Q: The target is UPF0250 protein COB33_01875, from a Thiotrichaceae bacterium.

Target sequence: MSGDKTETLLAFPCEFPIKAIGKQRDDLDAIVFSIVLKHVPGLSEGAVRSRPSSKGNYCSITVTFTAISQAQIEAIYHDFKDCEHITMTL

Starting nanobody, numbered sequentially: QVQLQESGGGLVQPGGSLRLSCAASGSISGLYYMGWYRQAPGKQREPVAISNFRGMTSYAEPVKGRFTISRDNAQNKVYLQMNSLKPEDTAVYYCWLENVYTEPESWGQGTQVTVSS

Structure prediction before any mutation:
Amino acid sequence: MSGDKTETLLAFPCEFPIKAIGKQRDDLDAIVFSIVLKHVPGLSEGAVRSRPSSKGNYCSITVTFTAISQAQIEAIYHDFKDCEHITMTL
Amino acid sequence: QVQLQESGGGLVQPGGSLRLSCAASGSISGLYYMGWYRQAPGKQREPVAISNFRGMTSYAEPVKGRFTISRDNAQNKVYLQMNSLKPEDTAVYYCWLENVYTEPESWGQGTQVTVSS
Repeated sequence: MSGDKTETLLAFPCEFPIKAIGKQRDDLDAIVFSIVLKHVPGLSEGAVRSRPSSKGNYCSITVTFTAISQAQIEAIYHDFKDCEHITMTL
Repeated sequence: QVQLQESGGGLVQPGGSLRLSCAASGSISGLYYMGWYRQAPGKQREPVAISNFRGMTSYAEPVKGRFTISRDNAQNKVYLQMNSLKPEDTAVYYCWLENVYTEPESWGQGTQVTVSS
């Protein structure tokens, strides 16, 4: 079978860092936090790291959380892609 | 400290192709992002294509469908295949690396890409 679905490479639960990059705005970290919180009950604001624009008008927000399933991770990515303020997600 | 070495820049005609390479060396450990930013004259540096440690990729809208990032984790290298180049792609392209858990981000010195007829 050569299907597009691959087996999960992660052993759950696991620590999962997820990154969103967008144009600099004062509340990008809050926007990213609220998206992840929707799927990760109890997420602490201390899980969020913001890197201000290093050499331009973009900033990088990284949220590290305990992931419990692949579906949870994919749901977060889906919501990031729907957010107009997030340019790139990883 | 991580050092990044870019190569592959040059002068090409519109519609042409280039392949950029970047090798990371030094104290590389753990999980990291790698990718490419660019800076055109008089403009701010902007992200172009970024890959995470799992092979997920993300592209800036102006390059989607034309640029492809790929990554060799065993050799700590990242590549940018740039097809269908346009004059507006003219910029210095910087290799970028960010370790997931440690700081700071690392930048290469940049490689010039010029698209001109």

A: All structures and binding changes here are computed predictions, not laboratory measurements.

Q: The first trial makes two nanobody swaps, Tyr33Asp in CDR1 and Phe53Ile in CDR2. Tyr33 rests against target Lys19 and Leu90, and Phe53 against target Pro17. What happens?

A: Predicted binding is stronger, and this design becomes the parent. Asp33 keeps both neighbors and adds a salt bridge to Lys19, while Ile53 makes no lasting contact. The new charge pair is the likeliest cause, though the swaps arrive together.

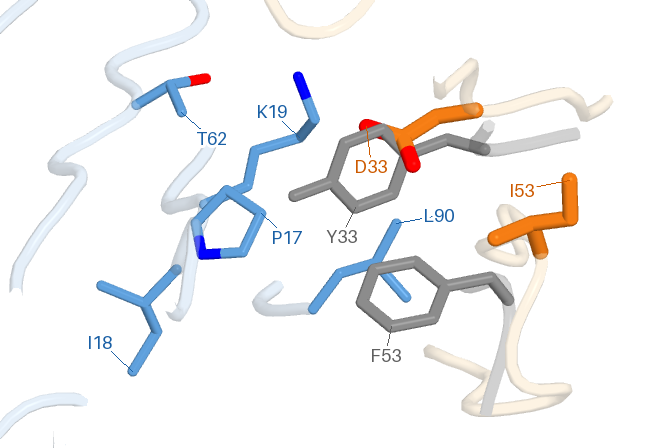
Tyr33Asp and Phe53Ile near target Pro17, Lys19 and Leu90, with old side chains gray, new ones orange and target residues blue. Throughout, dashed lines are the polar contacts of just the one model drawn; the discussion ignores those that don't recur across predictions.

Q: What about Asn52Ile with Arg54Gly? In CDR2, Asn52 lies against target Leu90 and Arg54 against target Phe16.

A: The pair scores far below the parent, with no reliable binding arrangement. Glycine leaves no side chain to cover Phe16, which may contribute.

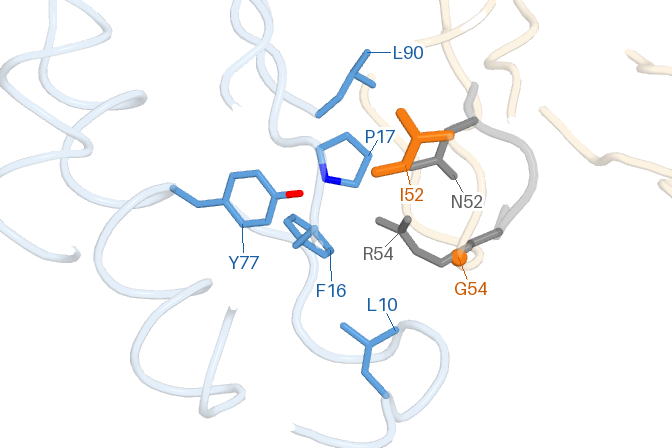
Asn52Ile and Arg54Gly near target Phe16 and Leu90.

Q: Next come Arg54Lys and Glu98Ser. Besides Arg54's contact with target Phe16, Glu98 in CDR3 forms salt bridges with target Lys19 and Arg51 and a hydrogen bond with Ser60.

A: These swaps are expected to reduce affinity sharply. Lys54 only grazes target Thr6 and Leu10, and Ser98 holds just a hydrogen bond to Arg51. A short, neutral serine probably cannot replace an acid bridging two positive charges.

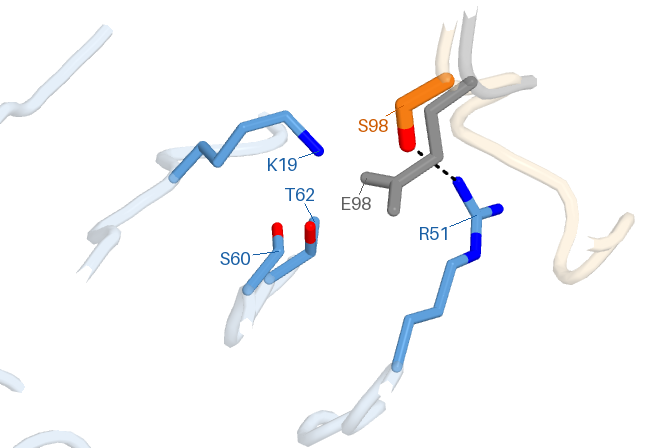
Glu98Ser near target Lys19, Arg51 and Ser60.

Q: And Asp33Thr with Tyr101Arg? Asp33 pairs with target Lys19, while Tyr101 in CDR3 hydrogen-bonds to target Glu15 and, through its backbone, to Arg49.

A: Predicted binding is much weaker. Thr33 touches Lys19 without a salt bridge, and Arg101 retains only the backbone bond. Removing an acid and adding a base likely suits this positively charged patch poorly.

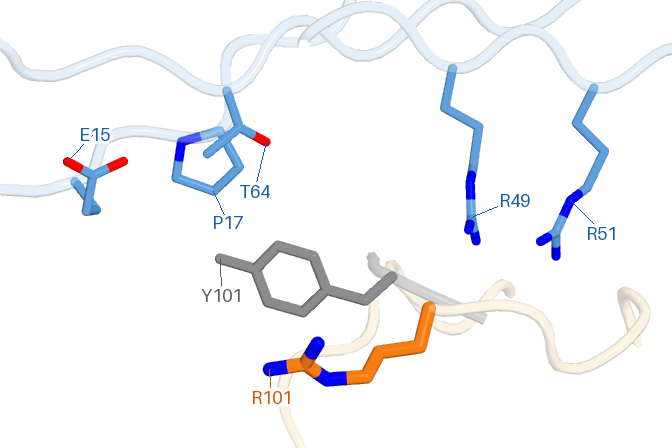
Tyr101Arg near target Glu15, Arg49 and Arg51.

Q: How do Tyr59Ile in CDR2 and Glu103Asn in CDR3 fare? The old residues just brush target Met88 and Arg51, respectively.

A: They score about level with the parent, which stays. Ile59 remains peripheral and Asn103 settles against Arg51, while nanobody Val100 and Glu105 each lose a contact. Neither swapped position seems to contribute much in this parent.

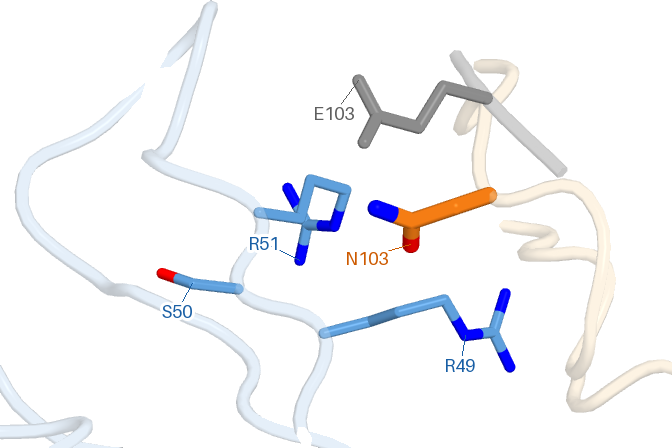
Glu103Asn near target Arg49 and Arg51.

Q: What follows from Asp33Arg and Thr102Asn? Asp33 has its bridge to target Lys19, and Thr102 in CDR3 skims target Arg49 and Arg51.

A: A large reduction in affinity is expected, and the complex cannot be placed with confidence. Arginine would put a positive charge beside Lys19, plausibly turning attraction into repulsion.

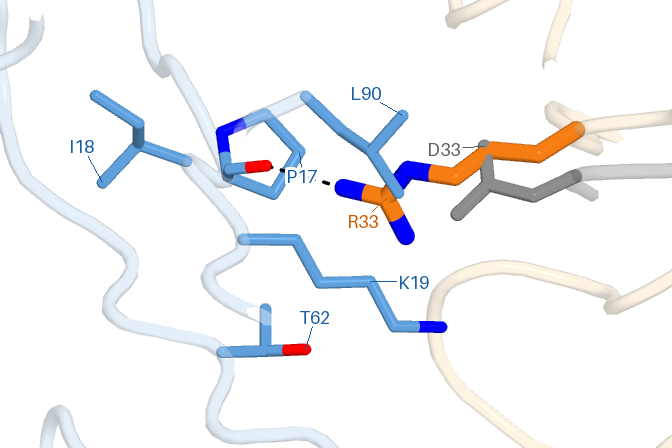
Asp33Arg near target Lys19 and Leu90.

Q: Consider Ser51Gly, Arg54Lys and Tyr101Leu. Ser51 in CDR2 grazes target Leu90, Arg54 meets target Phe16, and Tyr101 bonds to target Glu15 and Arg49.

A: The variant scores below the parent. Gly51 still grazes Leu90, but Lys54 leaves Phe16 and Leu101 keeps only the backbone bond to Arg49. Lysine lacks arginine's flat end group and leucine lacks tyrosine's hydroxyl, so either could be responsible.

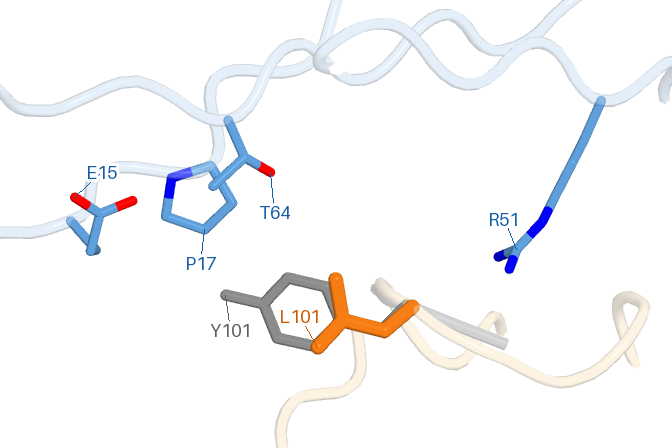
Tyr101Leu near target Glu15 and Pro17.

Q: What of Asp33Thr with Ile50Ala? Alongside Asp33's bridge to target Lys19, Ile50 in CDR2 nestles against target Ile21, Met88 and Leu90.

A: Predicted binding is weaker. The salt bridge goes, and Ala50 hardly reaches Met88 and Leu90. Nanobody Trp96 picks up Ile21, but alanine probably leaves this hydrophobic patch underfilled.

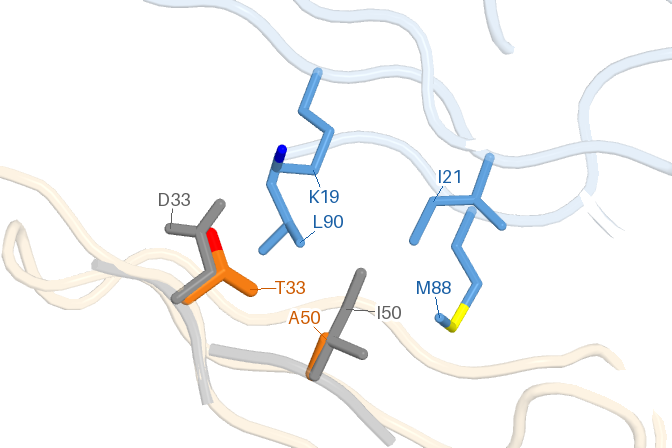
Ile50Ala and Asp33Thr near target Lys19, Ile21, Met88 and Leu90.

Q: Suppose Asp33Tyr restores the starting residue, together with Tyr101Phe. Asp33 contacts target Lys19 and Leu90, and Tyr101 bonds to target Glu15 and Arg49.

A: This is expected to reduce affinity. Tyr33 touches both neighbors without the salt bridge, and Phe101 loses both hydrogen bonds. The rings alone apparently cannot make up for those polar interactions.

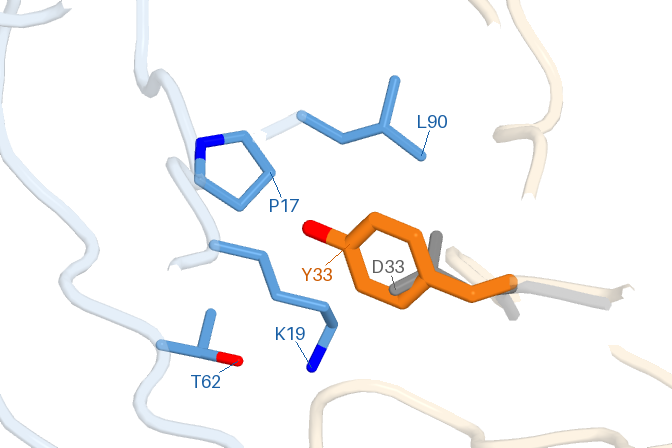
Asp33Tyr near target Lys19 and Leu90.

Q: How about Ile50Tyr with Arg54Lys? Ile50 sits against target Ile21, Met88 and Leu90, and Arg54 against target Phe16.

A: The design scores far below the parent. Tyr50 keeps all three neighbors, but Lys54 misses Phe16, and nanobody Glu46, Ser58 and Glu98 each lose a contact. The larger ring may nudge the surfaces apart, though its effect cannot be separated from the lysine's.

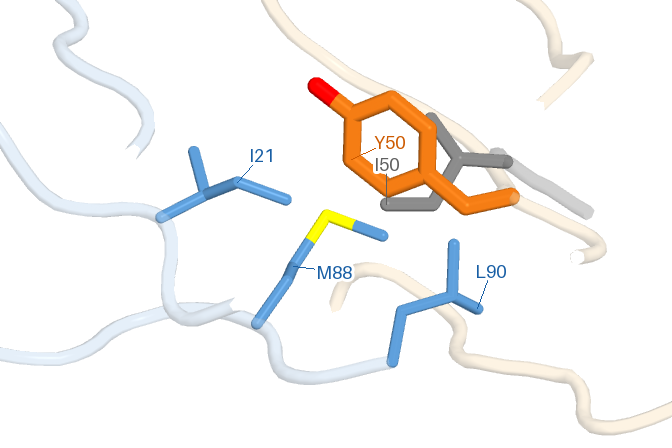
Ile50Tyr near target Ile21, Met88 and Leu90.

Q: Take Tyr59Leu, Glu98Pro and Tyr101Phe. Tyr59 brushes target Met88, Glu98 bridges target Lys19 and Arg51, and Tyr101 bonds to target Glu15 and Arg49.

A: Predicted binding is far weaker, and no dependable complex emerges. Proline removes the charge and constrains the backbone, so it may disturb CDR3, while phenylalanine removes the hydroxyl.

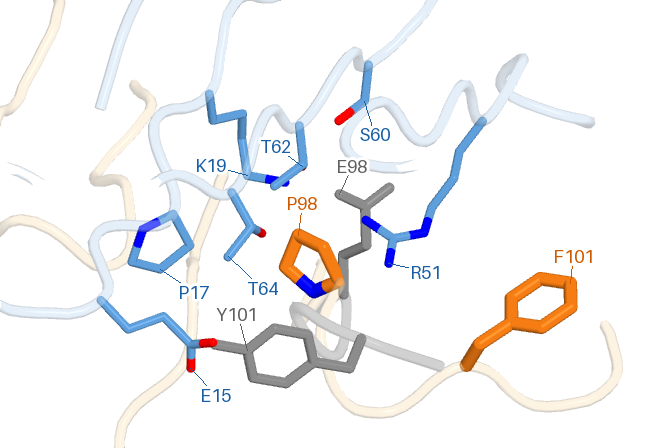
Tyr101Phe and Glu98Pro, overlaid on the parent's pose, near target Glu15, Lys19 and Arg51.

Q: What about Ser51Gly and Thr57Leu in CDR2, with Asn99Phe in CDR3? Ser51 grazes target Leu90, Thr57 grazes target Thr89 and Leu90, and Asn99's backbone bonds to target Arg51.

A: The trio is expected to enhance affinity and becomes the new parent. Gly51 and Leu57 only skim Leu90, and Phe99 keeps the backbone bond. These contacts do not explain the gain, and no single swap can be credited.

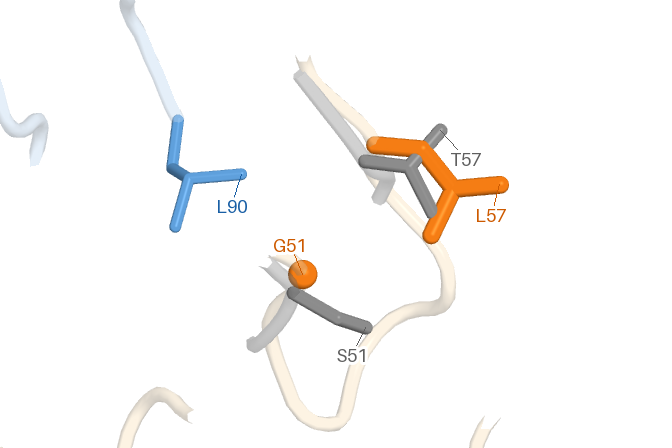
Thr57Leu and Ser51Gly near target Leu90.

Q: Next are Ser58Tyr and Tyr101Ala. Ser58 in CDR2 touches target Met88 and hydrogen-bonds to Thr89's backbone. Tyr101 now lies against target Pro17 as well as bonding to Glu15 and Arg49.

A: They score far below the new parent, with the binding arrangement left uncertain. Tyrosine may crowd the spot beside Thr89, and alanine gives up both ring and hydroxyl at 101.

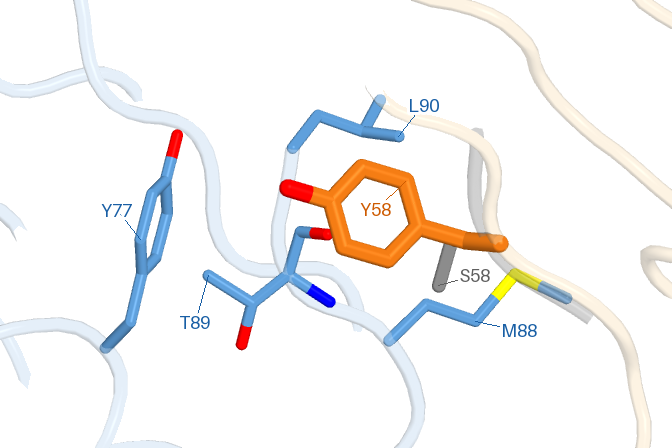
Ser58Tyr near target Met88 and Thr89.

Q: And Asn52Gly, Met56Tyr and Ser58Gly, all in CDR2? Asn52 grazes target Leu90, Met56 contacts target Tyr77 and Leu90, and Ser58 holds target Met88 and Thr89.

A: Predicted binding is about unchanged, so the parent stays. Gly52 remains marginal and Gly58 loses the hydrogen bond, while Tyr56 additionally reaches target Lys5, Phe16 and Ile73. Its broader contact may offset the loss.

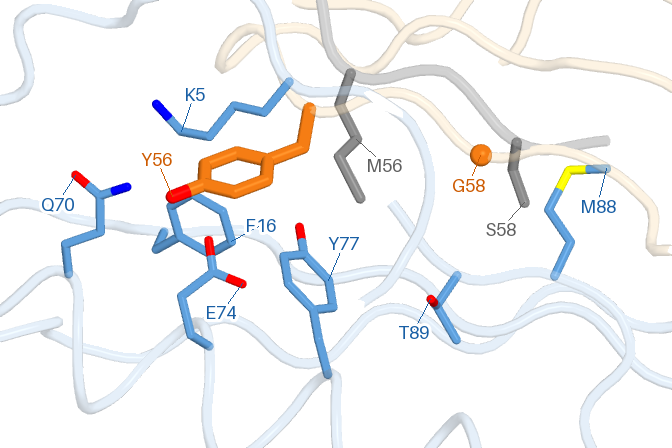
Met56Tyr and Ser58Gly near target Lys5, Phe16, Tyr77, Met88 and Thr89.

Q: What happens with Ser58Glu and Glu98Ser? Ser58 bonds to target Thr89's backbone, and Glu98 links target Lys19, Arg51 and Ser60.

A: Affinity is expected to fall steeply. Glu58 gains a salt bridge to target Lys81 but lacks the Thr89 bond, and Ser98 again manages only a hydrogen bond to Arg51. A bridge elsewhere seems no substitute for those of Glu98.

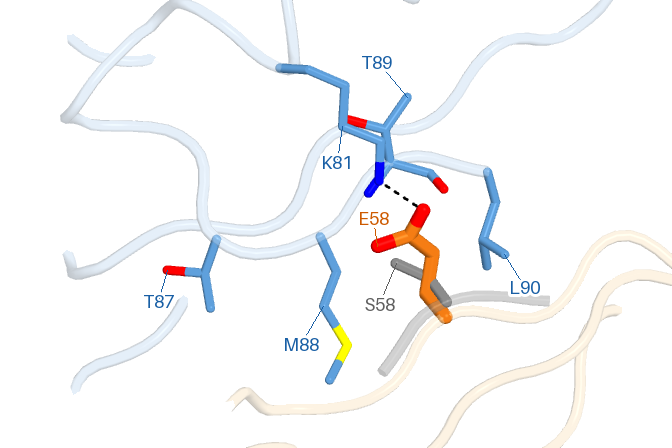
Ser58Glu near target Lys81, Met88 and Thr89.

Q: Consider Asn52Ser, Tyr59Leu and Val100Pro. Asn52 and Tyr59 lightly touch target Leu90 and Met88, respectively. Val100 in CDR3 rests on target Pro17, and its backbone bonds to Arg51.

A: Predicted binding is much weaker. Ser52 meets Leu90 and Leu59 stays marginal. Pro100 keeps the Arg51 bond but leaves Pro17, while nanobody Tyr101 loses its Arg49 bond and Arg54 leaves Phe16. Proline may be reshaping the loop.

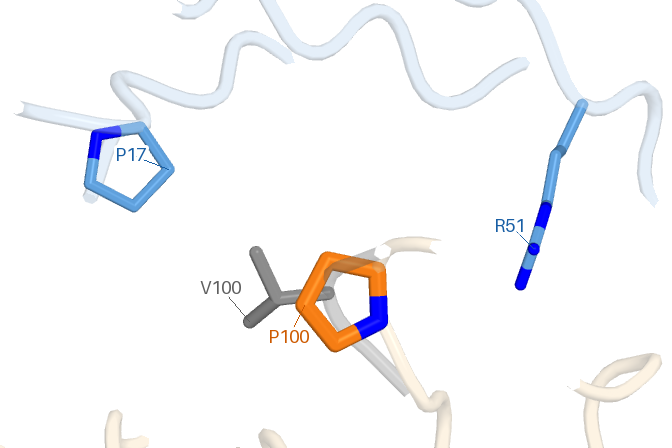
Val100Pro near target Pro17 and Arg51.

Q: How do Ser58Phe and Glu103Asn compare? Ser58 contacts target Met88 and Thr89, and in this parent Glu103 forms salt bridges with target Arg49 and Arg51.

A: They score far below it. Phe58 adds contacts with target Tyr77 and Leu90 but loses the Thr89 bond, and Asn103 touches Arg51 without either bridge. Glu103Asn seemed tolerated before those bridges existed, so both lost charge and added bulk could matter here.

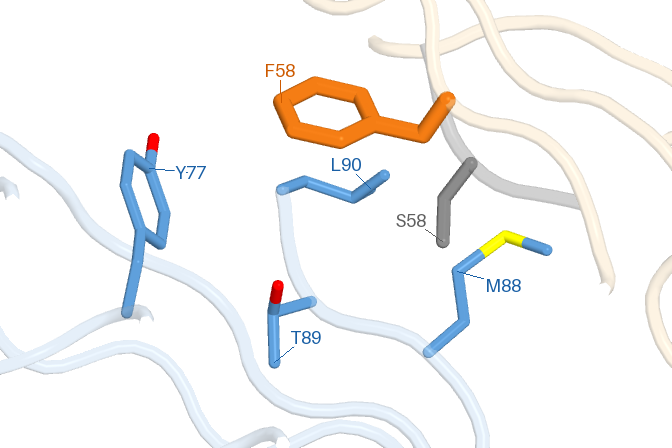
Ser58Phe near target Tyr77, Met88, Thr89 and Leu90.

Q: What about Tyr59Ile with Glu98Tyr? Tyr59 skims target Met88, while Glu98 engages target Lys19, Arg51 and Ser60.

A: The pair is expected to reduce affinity greatly. Ile59 stays peripheral, and Tyr98 lies against Lys19 and Arg51 with no salt bridges or Ser60 bond. Since Tyr59Ile appeared earlier in a neutral pair, losing the acid is the likelier cause.

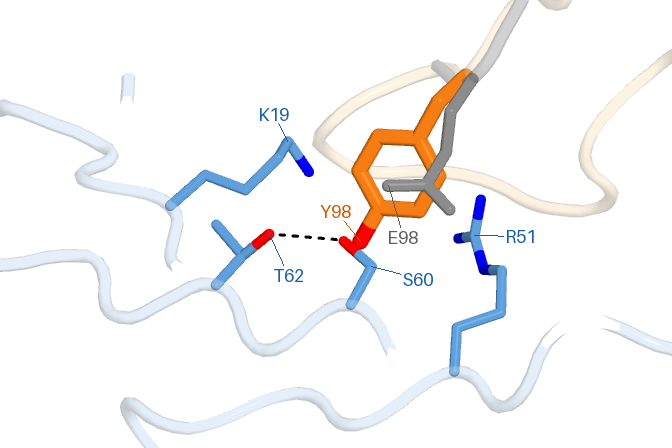
Glu98Tyr near target Lys19, Arg51 and Ser60.

Q: And Asn52Ile with Arg54Gly on this parent? Asn52 now only grazes target Leu90, and Arg54 still meets target Phe16.

A: Once more the pair scores far below the parent, without a trustworthy complex. Every variant lacking Arg54 scores lower, which suggests it matters, although it never changes alone.

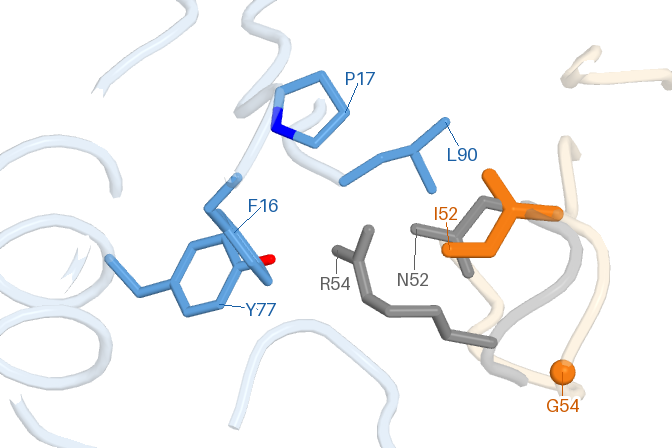
Arg54Gly and Asn52Ile near target Phe16 and Leu90.

Q: Which design comes out best?

A: The current parent, carrying Tyr33Asp, Ser51Gly, Phe53Ile, Thr57Leu and Asn99Phe. It scores far above the start, with a confidently predicted interface.

Final sequence: QVQLQESGGGLVQPGGSLRLSCAASGSISGLYDMGWYRQAPGKQREPVAIGNIRGMLSYAEPVKGRFTISRDNAQNKVYLQMNSLKPEDTAVYYCWLEFVYTEPESWGQGTQVTVSS

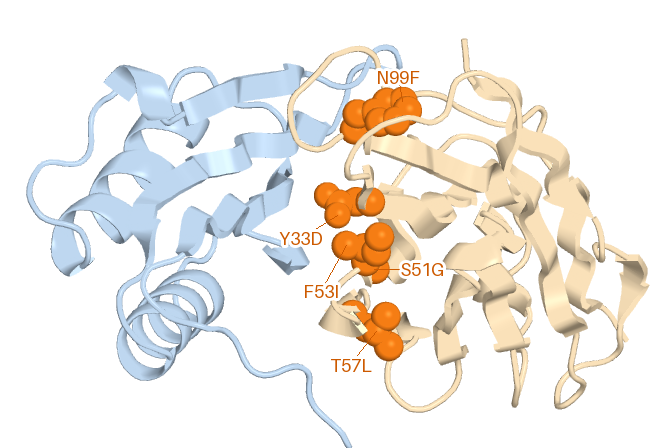
The final complex, with the target pale blue, the nanobody pale orange and side chains that differ from the start as orange spheres.

Q: What does this target want from a binder?

A: The predictions favor acids facing its basic strand residues: Asp33 at target Lys19, Glu98 between target Lys19 and Arg51, and possibly Glu103 at target Arg49 and Arg51. CDR3 also grips those arginines through backbone bonds, with Val100 against target Pro17 and Tyr101 offering a hydroxyl to target Glu15.

Elsewhere they favor a medium hydrophobic side chain like Ile50 against target Ile21, Met88 and Leu90, Arg54 against target Phe16, and a small residue at 58 beside target Thr89. Methionine or tyrosine at 56 can cover target Tyr77.

Because the swaps come in groups, each preference is an inference. The predictions argue against removing the acids at 33 and 98, adding positive charge at 33 or 101, enlarging 58, or placing proline at 98 or 100.